The surface covered by the starting nanobody was made largely of loops, mixing exposed aromatic and aliphatic side chains with an aspartate and an arginine. It belonged to a peptidyl-prolyl cis-trans isomerase from Desulfatibacillum, of which the sequence used may be a single domain. Every structure and outcome described here was computed, and none was measured.

Target sequence: MEIGENTEVTLQFSIKDQNGEVLNDIYEYTPYRFAFGEASKDLYPGLEKGVKGMASGQTRMFTVPAKSAFGERDKSLVERIRSDELPKGSVAVGNLVRKLSETGKASKPYTVTGFIGDWVYLDQNHPWAGKDLYYTVRIMAVAPVPEKEDKVTPLRQ

Starting nanobody: QVQLQESGGGLVQPGGSLRLSCSASGSLLGVVNLGWYRQALGKQRELVANISLSGIINYIDSVKGRFTISRDNAKNMVYLQMNSLKPEDTAVYFCNAIRMGSVGGGDDGDYWGQGTQVTVSS

The two are predicted to dock like this:
């Protein structure tokens, strides 16, 4: 049985970027199970397209380019601010921060990417923007998903 | 849309423990950051702990070794285990989820729960 519409898929996989950095290996040795069409596009972009047509026991490697994954990096989403514009008690590189607000409303979140002097560099890109995703997948099982009977309402005449 | 609901707050003596829970209506799978924040009376809301998309966990210094953040994706739950509680930990605790979509995915979002009161009385 091949992966496609009306199948339930059990697979293992990992994701690396173009530099070999591991982005996700949670399911490298733990099965991930989903009905085809229902895997998270926001967490695993291109996974379903990459495994369509595979059968149990098969392994495949495929690449999802950044423009089809989390997008290219947008440099307009990077800014620098003075350190005194952040709440006290901030912050190491990689930490999430929010700017102080005159209205009391929470600002959009930023990731701290660096410090140069009194300047703090902030980034609103997706953490994986600009990354090509290198999937390695192993299909463990493919089974049909039963149709729901509630789509059929025949009455005896 | 993600709606978050905290529970597990209460009154505890110094040195005691509490486990906060945050349930989500909707999937946490598209979330790039899960966090717990707290706000003491008269103070600004501050980060306590977070889990990044890559699974990296951060804590503010004042809670390291005492608090543990974790998640259960199957139950759509986020937890904060708080041990060795101190009067300084008294605050309303908020769950936060940040969603960022992939190309062609769902919308970005910054979701907060209503908060749960933790009071550590001497």
């Amino acid at each position: 049985m091949e992966i496609g519409e009306n199948t339930e898929v059990t697979l293992q996989f990992s994701i690396k970027d173009q530099n070999g950095e591991v982005l996700n290996d949670i399911y490298e040795y733990t099965p991930y199970r989903f009905a085809f069409g229902e895997a998270s596009k926001d967490l695993y972009p291109g996974l379903e397209k990459g495994v369509k047509g595979m059968a149990s026991g098969q392994t495949r490697m495929f690449t999802v380019p950044a423009k089809s994954a989390f997008g290219e990096r947008d440099k307009s989403l990077v800014e620098r601010i003075r350190s005194d514009e952040l709440p006290k008690g901030s912050v190491a590189v990689g930490n999430l921060v929010r700017k102080l607000s005159e209205t009391g409303k929470a600002s959009k979140p930023y990731t701290v990417t660096g410090f140069i002097g009194d300047w703090v560099y902030l980034d609103q890109n997706h953490p994986w923007a600009g990354k090509d995703l290198y999937y390695t997948v192993r299909i463990m099982a493919v089974a049909p998903v039963p149709e729901k009977e509630d789509k059929v309402t025949p009455l005896r005449q | 849309q993600v709606q978050l609901q905290e529970s597990g707050g209460g009154l505890v003596q110094p040195g005691g423990s509490l486990r906060l829970s945050c349930s989500a209506s909707g999937s946490l799978l598209g979330v790039v950051n899960l966090g717990w924040y707290r706000q003491a009376l008269g103070k600004q809301r501050e980060l306590v702990a977070n889990i990044s998309l890559s699974g990296i966990i951060n804590y503010i210094d004042s809670v390291k070794g005492r608090f543990t953040i974790s998640r259960d994706n199957a139950k759509n739950m986020v937890y904060l285990q708080m041990n060795s509680l101190k009067p300084e930990d008294t605050a309303v605790y908020f769950c936060n989820a940040i969603r960022m979509g992939s190309v062609g995915g769902g919308d970005d979002g910054d979701y907060w729960g209503q908060g749960t009161q933790v009071t550590v009385s001497s």

Residues were numbered sequentially along each chain, not by an antibody scheme. Each mutant was compared with the parent sequence, the best design up to that point.

The first mutant carried the CDR2 swaps S54D and I56F. S54 had grazed target W128, and I56 had no regular partner. The pair was predicted to be harmless, and the parent sequence was kept. D54 hydrogen-bonded to target W128 and F56 rested on target G94, but these new contacts brought no net advantage.

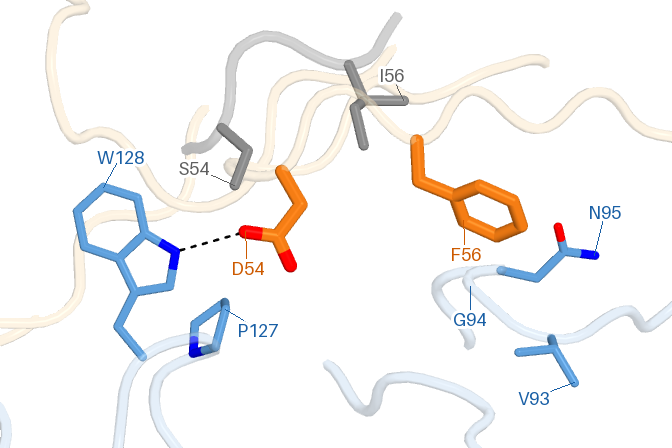
S54D and I56F near target G94 and W128, with old side chains in gray, new ones in orange and target residues in blue. Dashes in these pictures mark polar contacts in a single prediction; a bond that most other predictions lack is treated as absent in the text.

G30N in CDR1 was paired with S102G in CDR3. G30 had only brushed target D42, whereas S102 hydrogen-bonded to D42 and the K41 backbone and lay against P45 and F70. This mutant scored far below the parent sequence. It could not be placed reliably on the target. Losing the serine hydroxyl and loosening the loop plausibly contributed, although G30N may also have mattered.

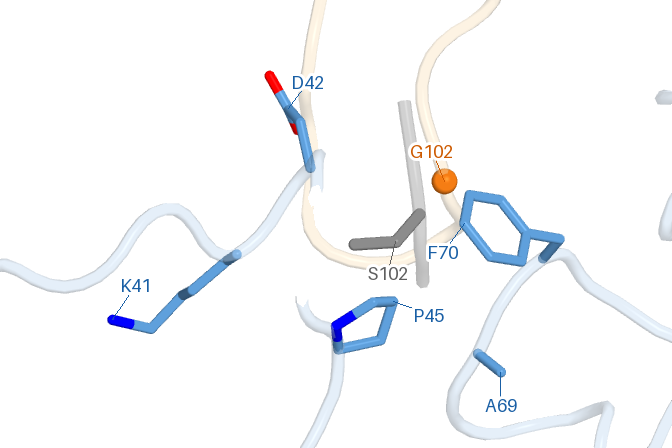
S102G beside target K41, D42, P45 and F70.

S54R and G106A altered the serine at the edge of target W128 and a CDR3 glycine whose backbone hydrogen-bonded to target D42. The calculation strongly disfavored the combination. No dependable binding arrangement emerged, so the contacts could not show which swap was responsible.

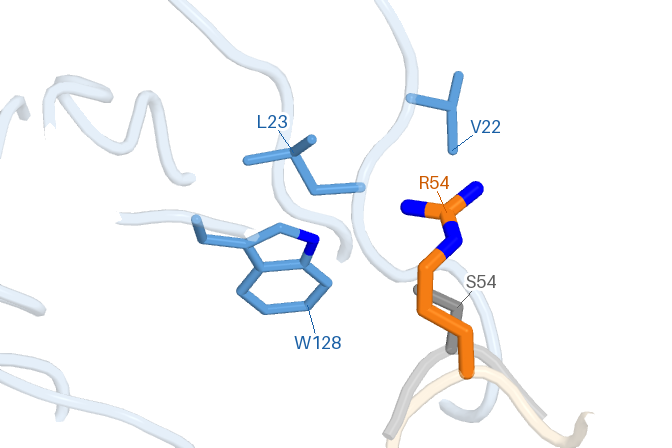
S54R with target V22, L23 and W128.

L53N and M100K replaced hydrophobic residues that had leaned on target W128 and H126, respectively. The result was a poorer predicted binder. It docked differently, with K100 forming a salt bridge to target E5 and N53 skimming target E38 and V152. The polar replacements probably suited the original ring surfaces less well.

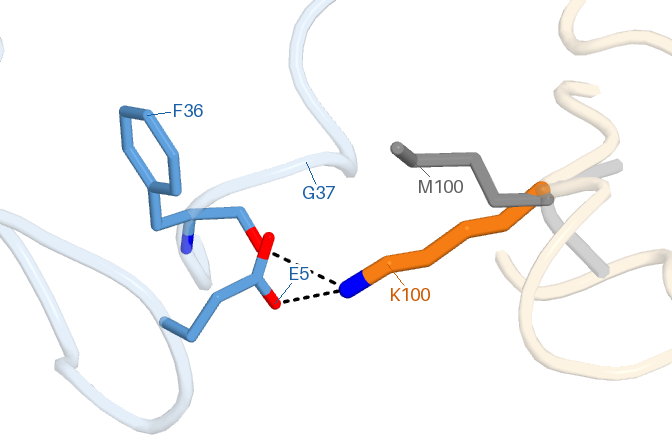
M100K near target E5, F36 and G37, with the two binders superposed.

Next came V32Y and D110W. V32 had sat against target H126 and P127, and D110 had formed a salt bridge with target R98. Together the swaps were computed to be highly unfavorable. The model found no convincing placement. Tryptophan could not preserve the charge pair, and tyrosine may have been too large for the valine's space.

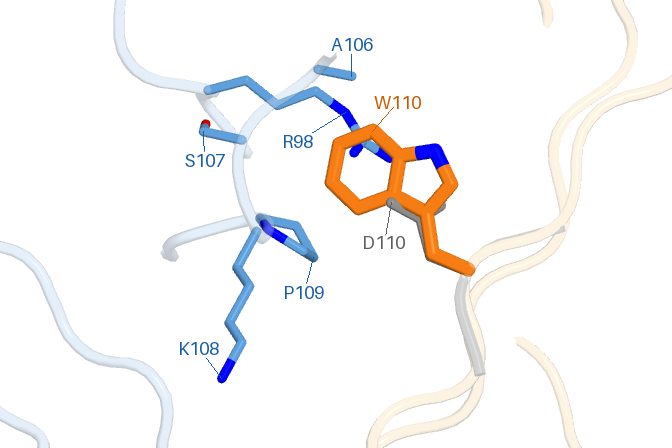
D110W, overlaid on the parent complex, near target R98, K108 and P109.

L29I was combined with G106A. L29, in CDR1, had touched target S40 and L43, while G106 supplied its backbone bond to target D42. The mutant scored level with the parent sequence, which was retained. In a shifted arrangement, I29 met target D42, L43 and Y44, and A106 made a backbone hydrogen bond with target K41, while S102 lost some of its bonds. Alanine was thus tolerable here, which cast suspicion on S54R in the earlier pairing.

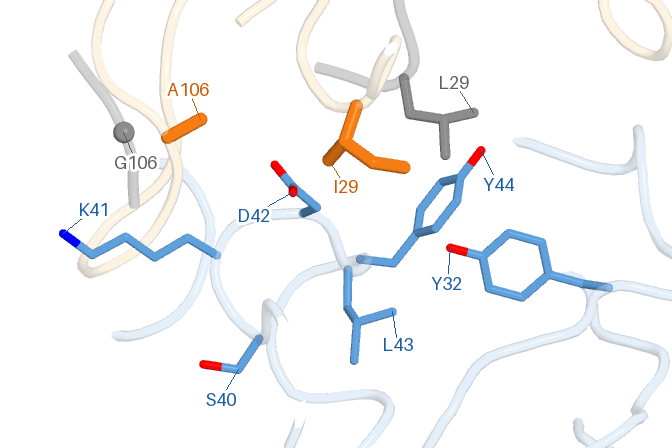
L29I and G106A among target S40, K41, D42, L43 and Y44.

L53F and S102H put rings in place of the leucine on target W128 and the serine bonded to target K41 and D42. These swaps were predicted to be harmful. F53 still met target W128, and H102 kept target K41, P45 and F70, but the binder moved and both H102 and G106 lacked the former bonds to D42. The added bulk may have displaced CDR3.

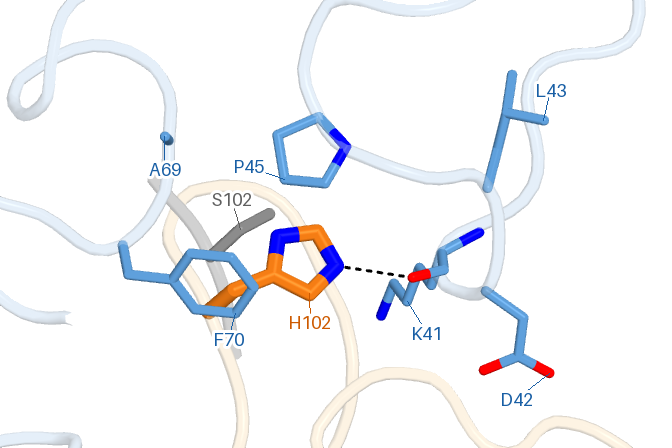
S102H beside target K41, D42, P45 and F70.

G101R and V103E introduced charges into CDR3. G101 had lightly touched target D42 and H126, and V103 had lain against target A69, sharing a backbone hydrogen bond with it. This was a much poorer predicted binder than the parent sequence. Its position on the target was unresolved. The loop may have had little room for long, charged side chains that would be costly to bury.

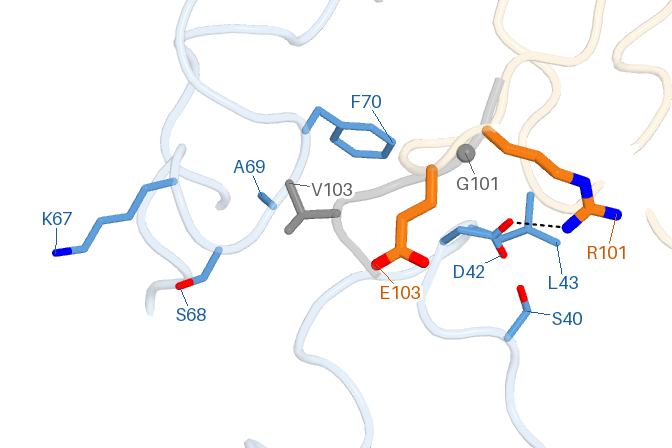
G101R and V103E near target D42, S68, A69 and F70.

Another CDR3 mutant joined N96S with G105F. The binder's N96 had hydrogen-bonded to target R98, and G105 had made glancing contact with target D42. The pair was predicted to be very harmful. No trustworthy complex was obtained. Serine may have been too short to reach the arginine, or phenylalanine may have disturbed the glycine-rich turn.

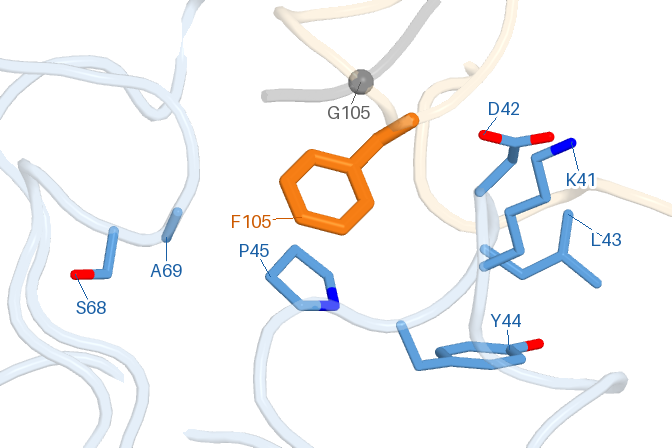
G105F near target K41, D42, Y44 and P45.

S54G and G105S changed residues at the fringes of target W128 and D42, respectively. The calculation neither favored nor disfavored them, and the parent sequence stood. G54 had no consistent partner, while S105 still just reached target D42. The binder settled somewhat differently, losing backbone bonds to D42 but adding contacts with target F70, R98 and P127, which may have compensated.

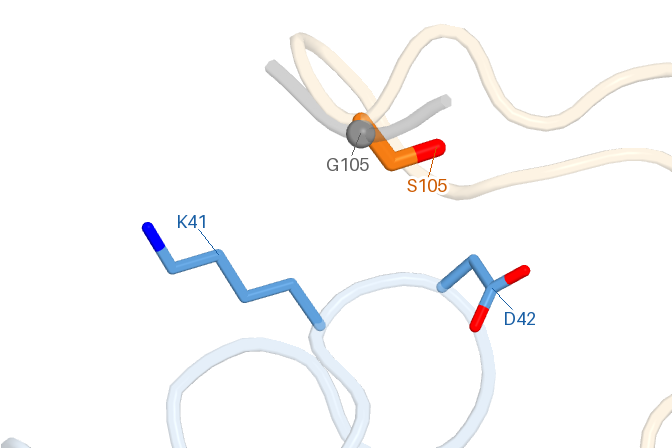
G105S beside target K41 and D42.

S52A was tested with S102G. S52, in CDR2, had no stable contact, unlike S102 with its hydrogen bonds to target K41 and D42. The mutant scored below the parent sequence. A52 remained unengaged, G102 only brushed target D42, A69 and F70, and the binder's I98 left target L96. Removal of the S102 side chain was the likelier cause, though an effect of S52A within the nanobody could not be excluded.

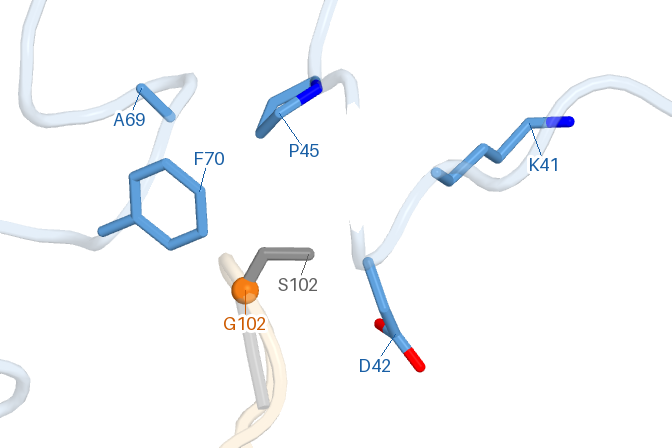
S102G with target D42, A69 and F70.

G101Y and G106L enlarged the CDR3 glycines that had, respectively, skimmed target D42 and H126 and hydrogen-bonded to D42. The swaps were computed to be strongly unfavorable. Y101 did reach target F70 and H126, but the binder moved, L106 scarcely met target D42, and the salt bridge from binder R99 to D42 disappeared. As with the other bulky replacements of these loop glycines, crowding was a plausible explanation.

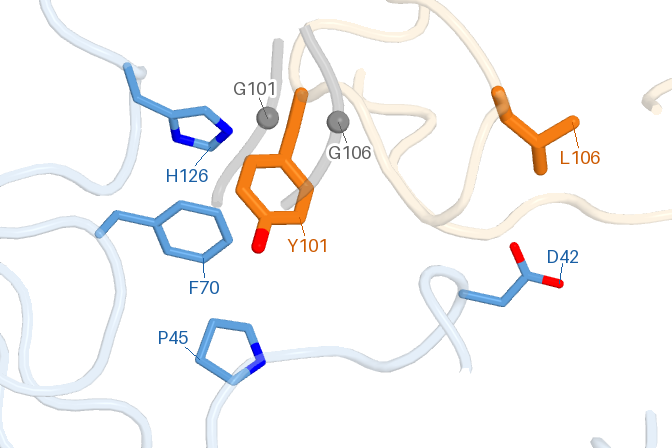
G101Y and G106L near target D42, F70 and H126.

L29F and L53I changed the leucine against target S40 and L43 and the one against target W128. The mutant scored above the parent sequence and took its place. With the binder repositioned, F29 nestled among target I15, L23, N24, Y44, F70 and W128, and I53 covered target P127 as well as W128. Binder N50 and N58 gained hydrogen bonds to target N95, while R99 lost its salt bridge and S102 retained only its contact with target F70. The phenyl ring probably filled a largely hydrophobic hollow that neither leucine nor isoleucine had occupied, although its contribution was not separated from that of L53I.

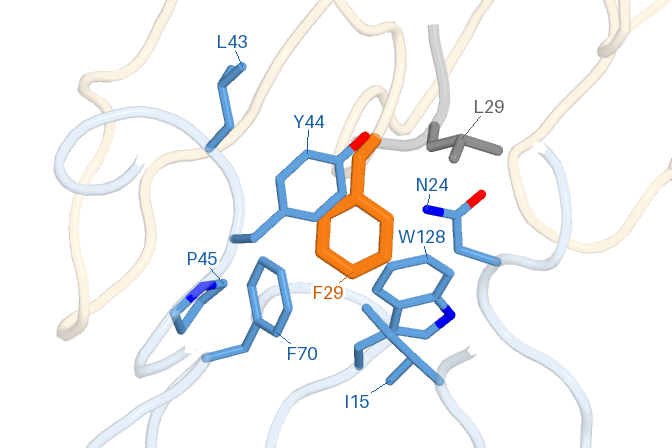
L29F among target I15, N24, Y44, F70 and W128, with the two binders superposed.

On this background, F29Y and S102L altered the ring in that hollow and the serine beside target F70. The calculation heavily disfavored the pair. Y29 lay instead by target Y27, Y32 and Y44 and hydrogen-bonded to the backbone of target P31. L102 touched target D42 and F70, but binder V32 and I53 came away from target P127. The hollow may have been unable to accommodate a hydroxyl, though the larger residue at 102 could also have moved the binder.

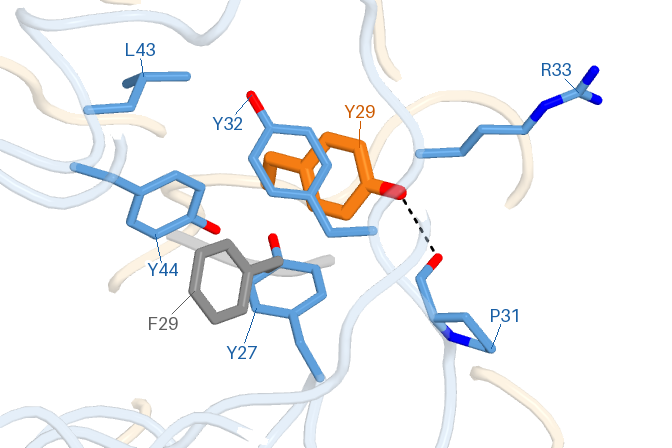
F29Y near target Y27, P31, Y32 and Y44, with the two binders superposed.

I56F was then paired with I98V. By now I56 rested on target V93 and G94, and the binder's I98 on target L96. The swaps were predicted to be helpful, and both entered the parent sequence. F56 and V98 kept the same partners, while binder N33 gained a hydrogen bond to the backbone of target G94 and S52 came against that glycine. A flat ring and a shorter aliphatic side chain may have let the binder sit closer to this strand. I56F had brought no gain alongside S54D, so the benefit may have depended on the new orientation or on I98V.

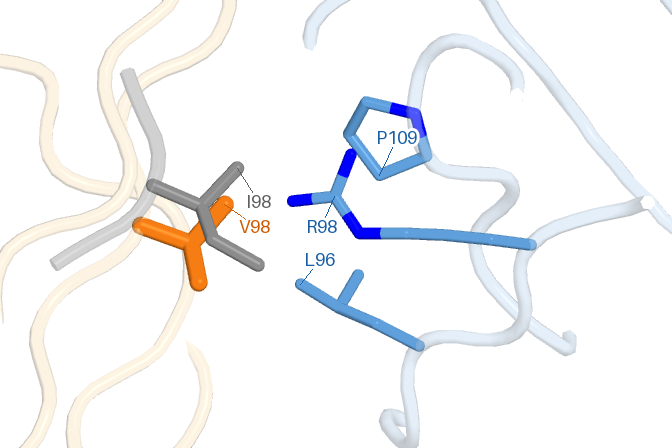
I98V beside target L96, R98 and P109.

M100Q and S102P replaced the methionine lying across target P109, Q124 and H126 and the serine next to target F70. The outcome was a far poorer predicted binder. It adopted another orientation, in which Q100 hydrogen-bonded to target T111 and the P109 backbone but left H126, and P102 merely grazed target F70 and D74. Proline may have distorted the loop, and glutamine, like lysine earlier, may have been too polar for the methionine's site.

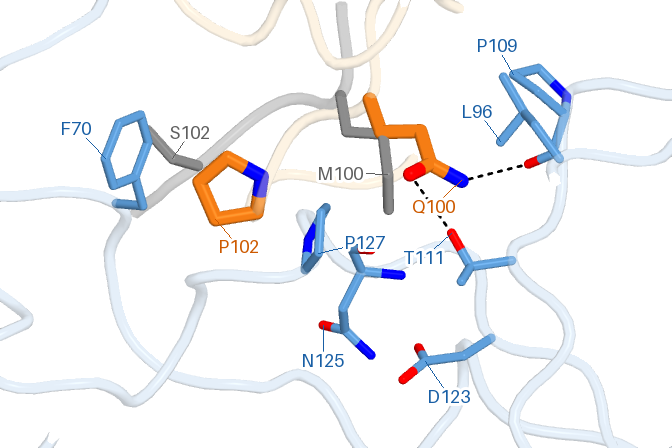
M100Q and S102P near target F70, P109 and T111, with the two binders superposed.

The best design overall therefore carried L29F, L53I, I56F and I98V. It scored far above the starting nanobody, and its interface was predicted with confidence.

Final nanobody: QVQLQESGGGLVQPGGSLRLSCSASGSLFGVVNLGWYRQALGKQRELVANISISGFINYIDSVKGRFTISRDNAKNMVYLQMNSLKPEDTAVYFCNAVRMGSVGGGDDGDYWGQGTQVTVSS

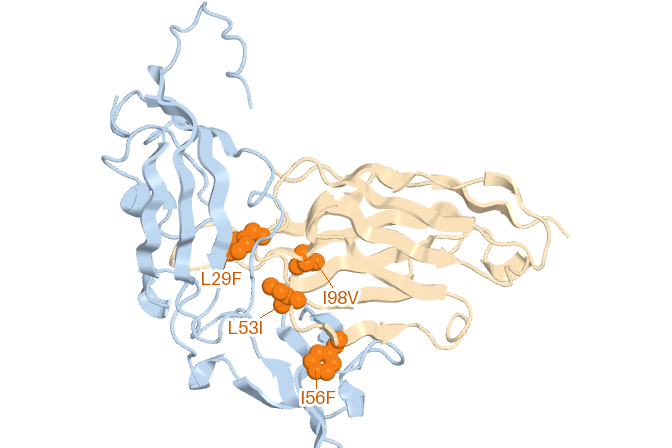
The final complex, with the target in pale blue, the binder in pale orange and side chains that differ from the start as orange spheres.

For this target, the predictions favored a hydrophobic center with polar contacts around it. On the binder, this meant phenylalanine at 29 in the hollow lined by target I15, L23, L43, Y44, F70 and W128, compact aliphatic residues at 32 and 53 around target P127, and methionine at 100 against target H126. Along the target's V93 to L96 stretch, the preferred design offered an aromatic ring at 56, valine at 98 and hydrogen-bonding asparagines at 33, 50 and 58. Its D108 and D110 paired with target K108 and R98.

The predictions also favored keeping serine at binder position 102, since every mutant that replaced it scored lower, even after its hydrogen bonds to target D42 had gone. They argued against bulky residues at the CDR3 glycines, polar replacements for M100, arginine at 54 and tyrosine at 29 or 32. Because swaps were always made in pairs, these preferences remained inferences about individual positions, and extra contacts alone did not ensure better predicted binding.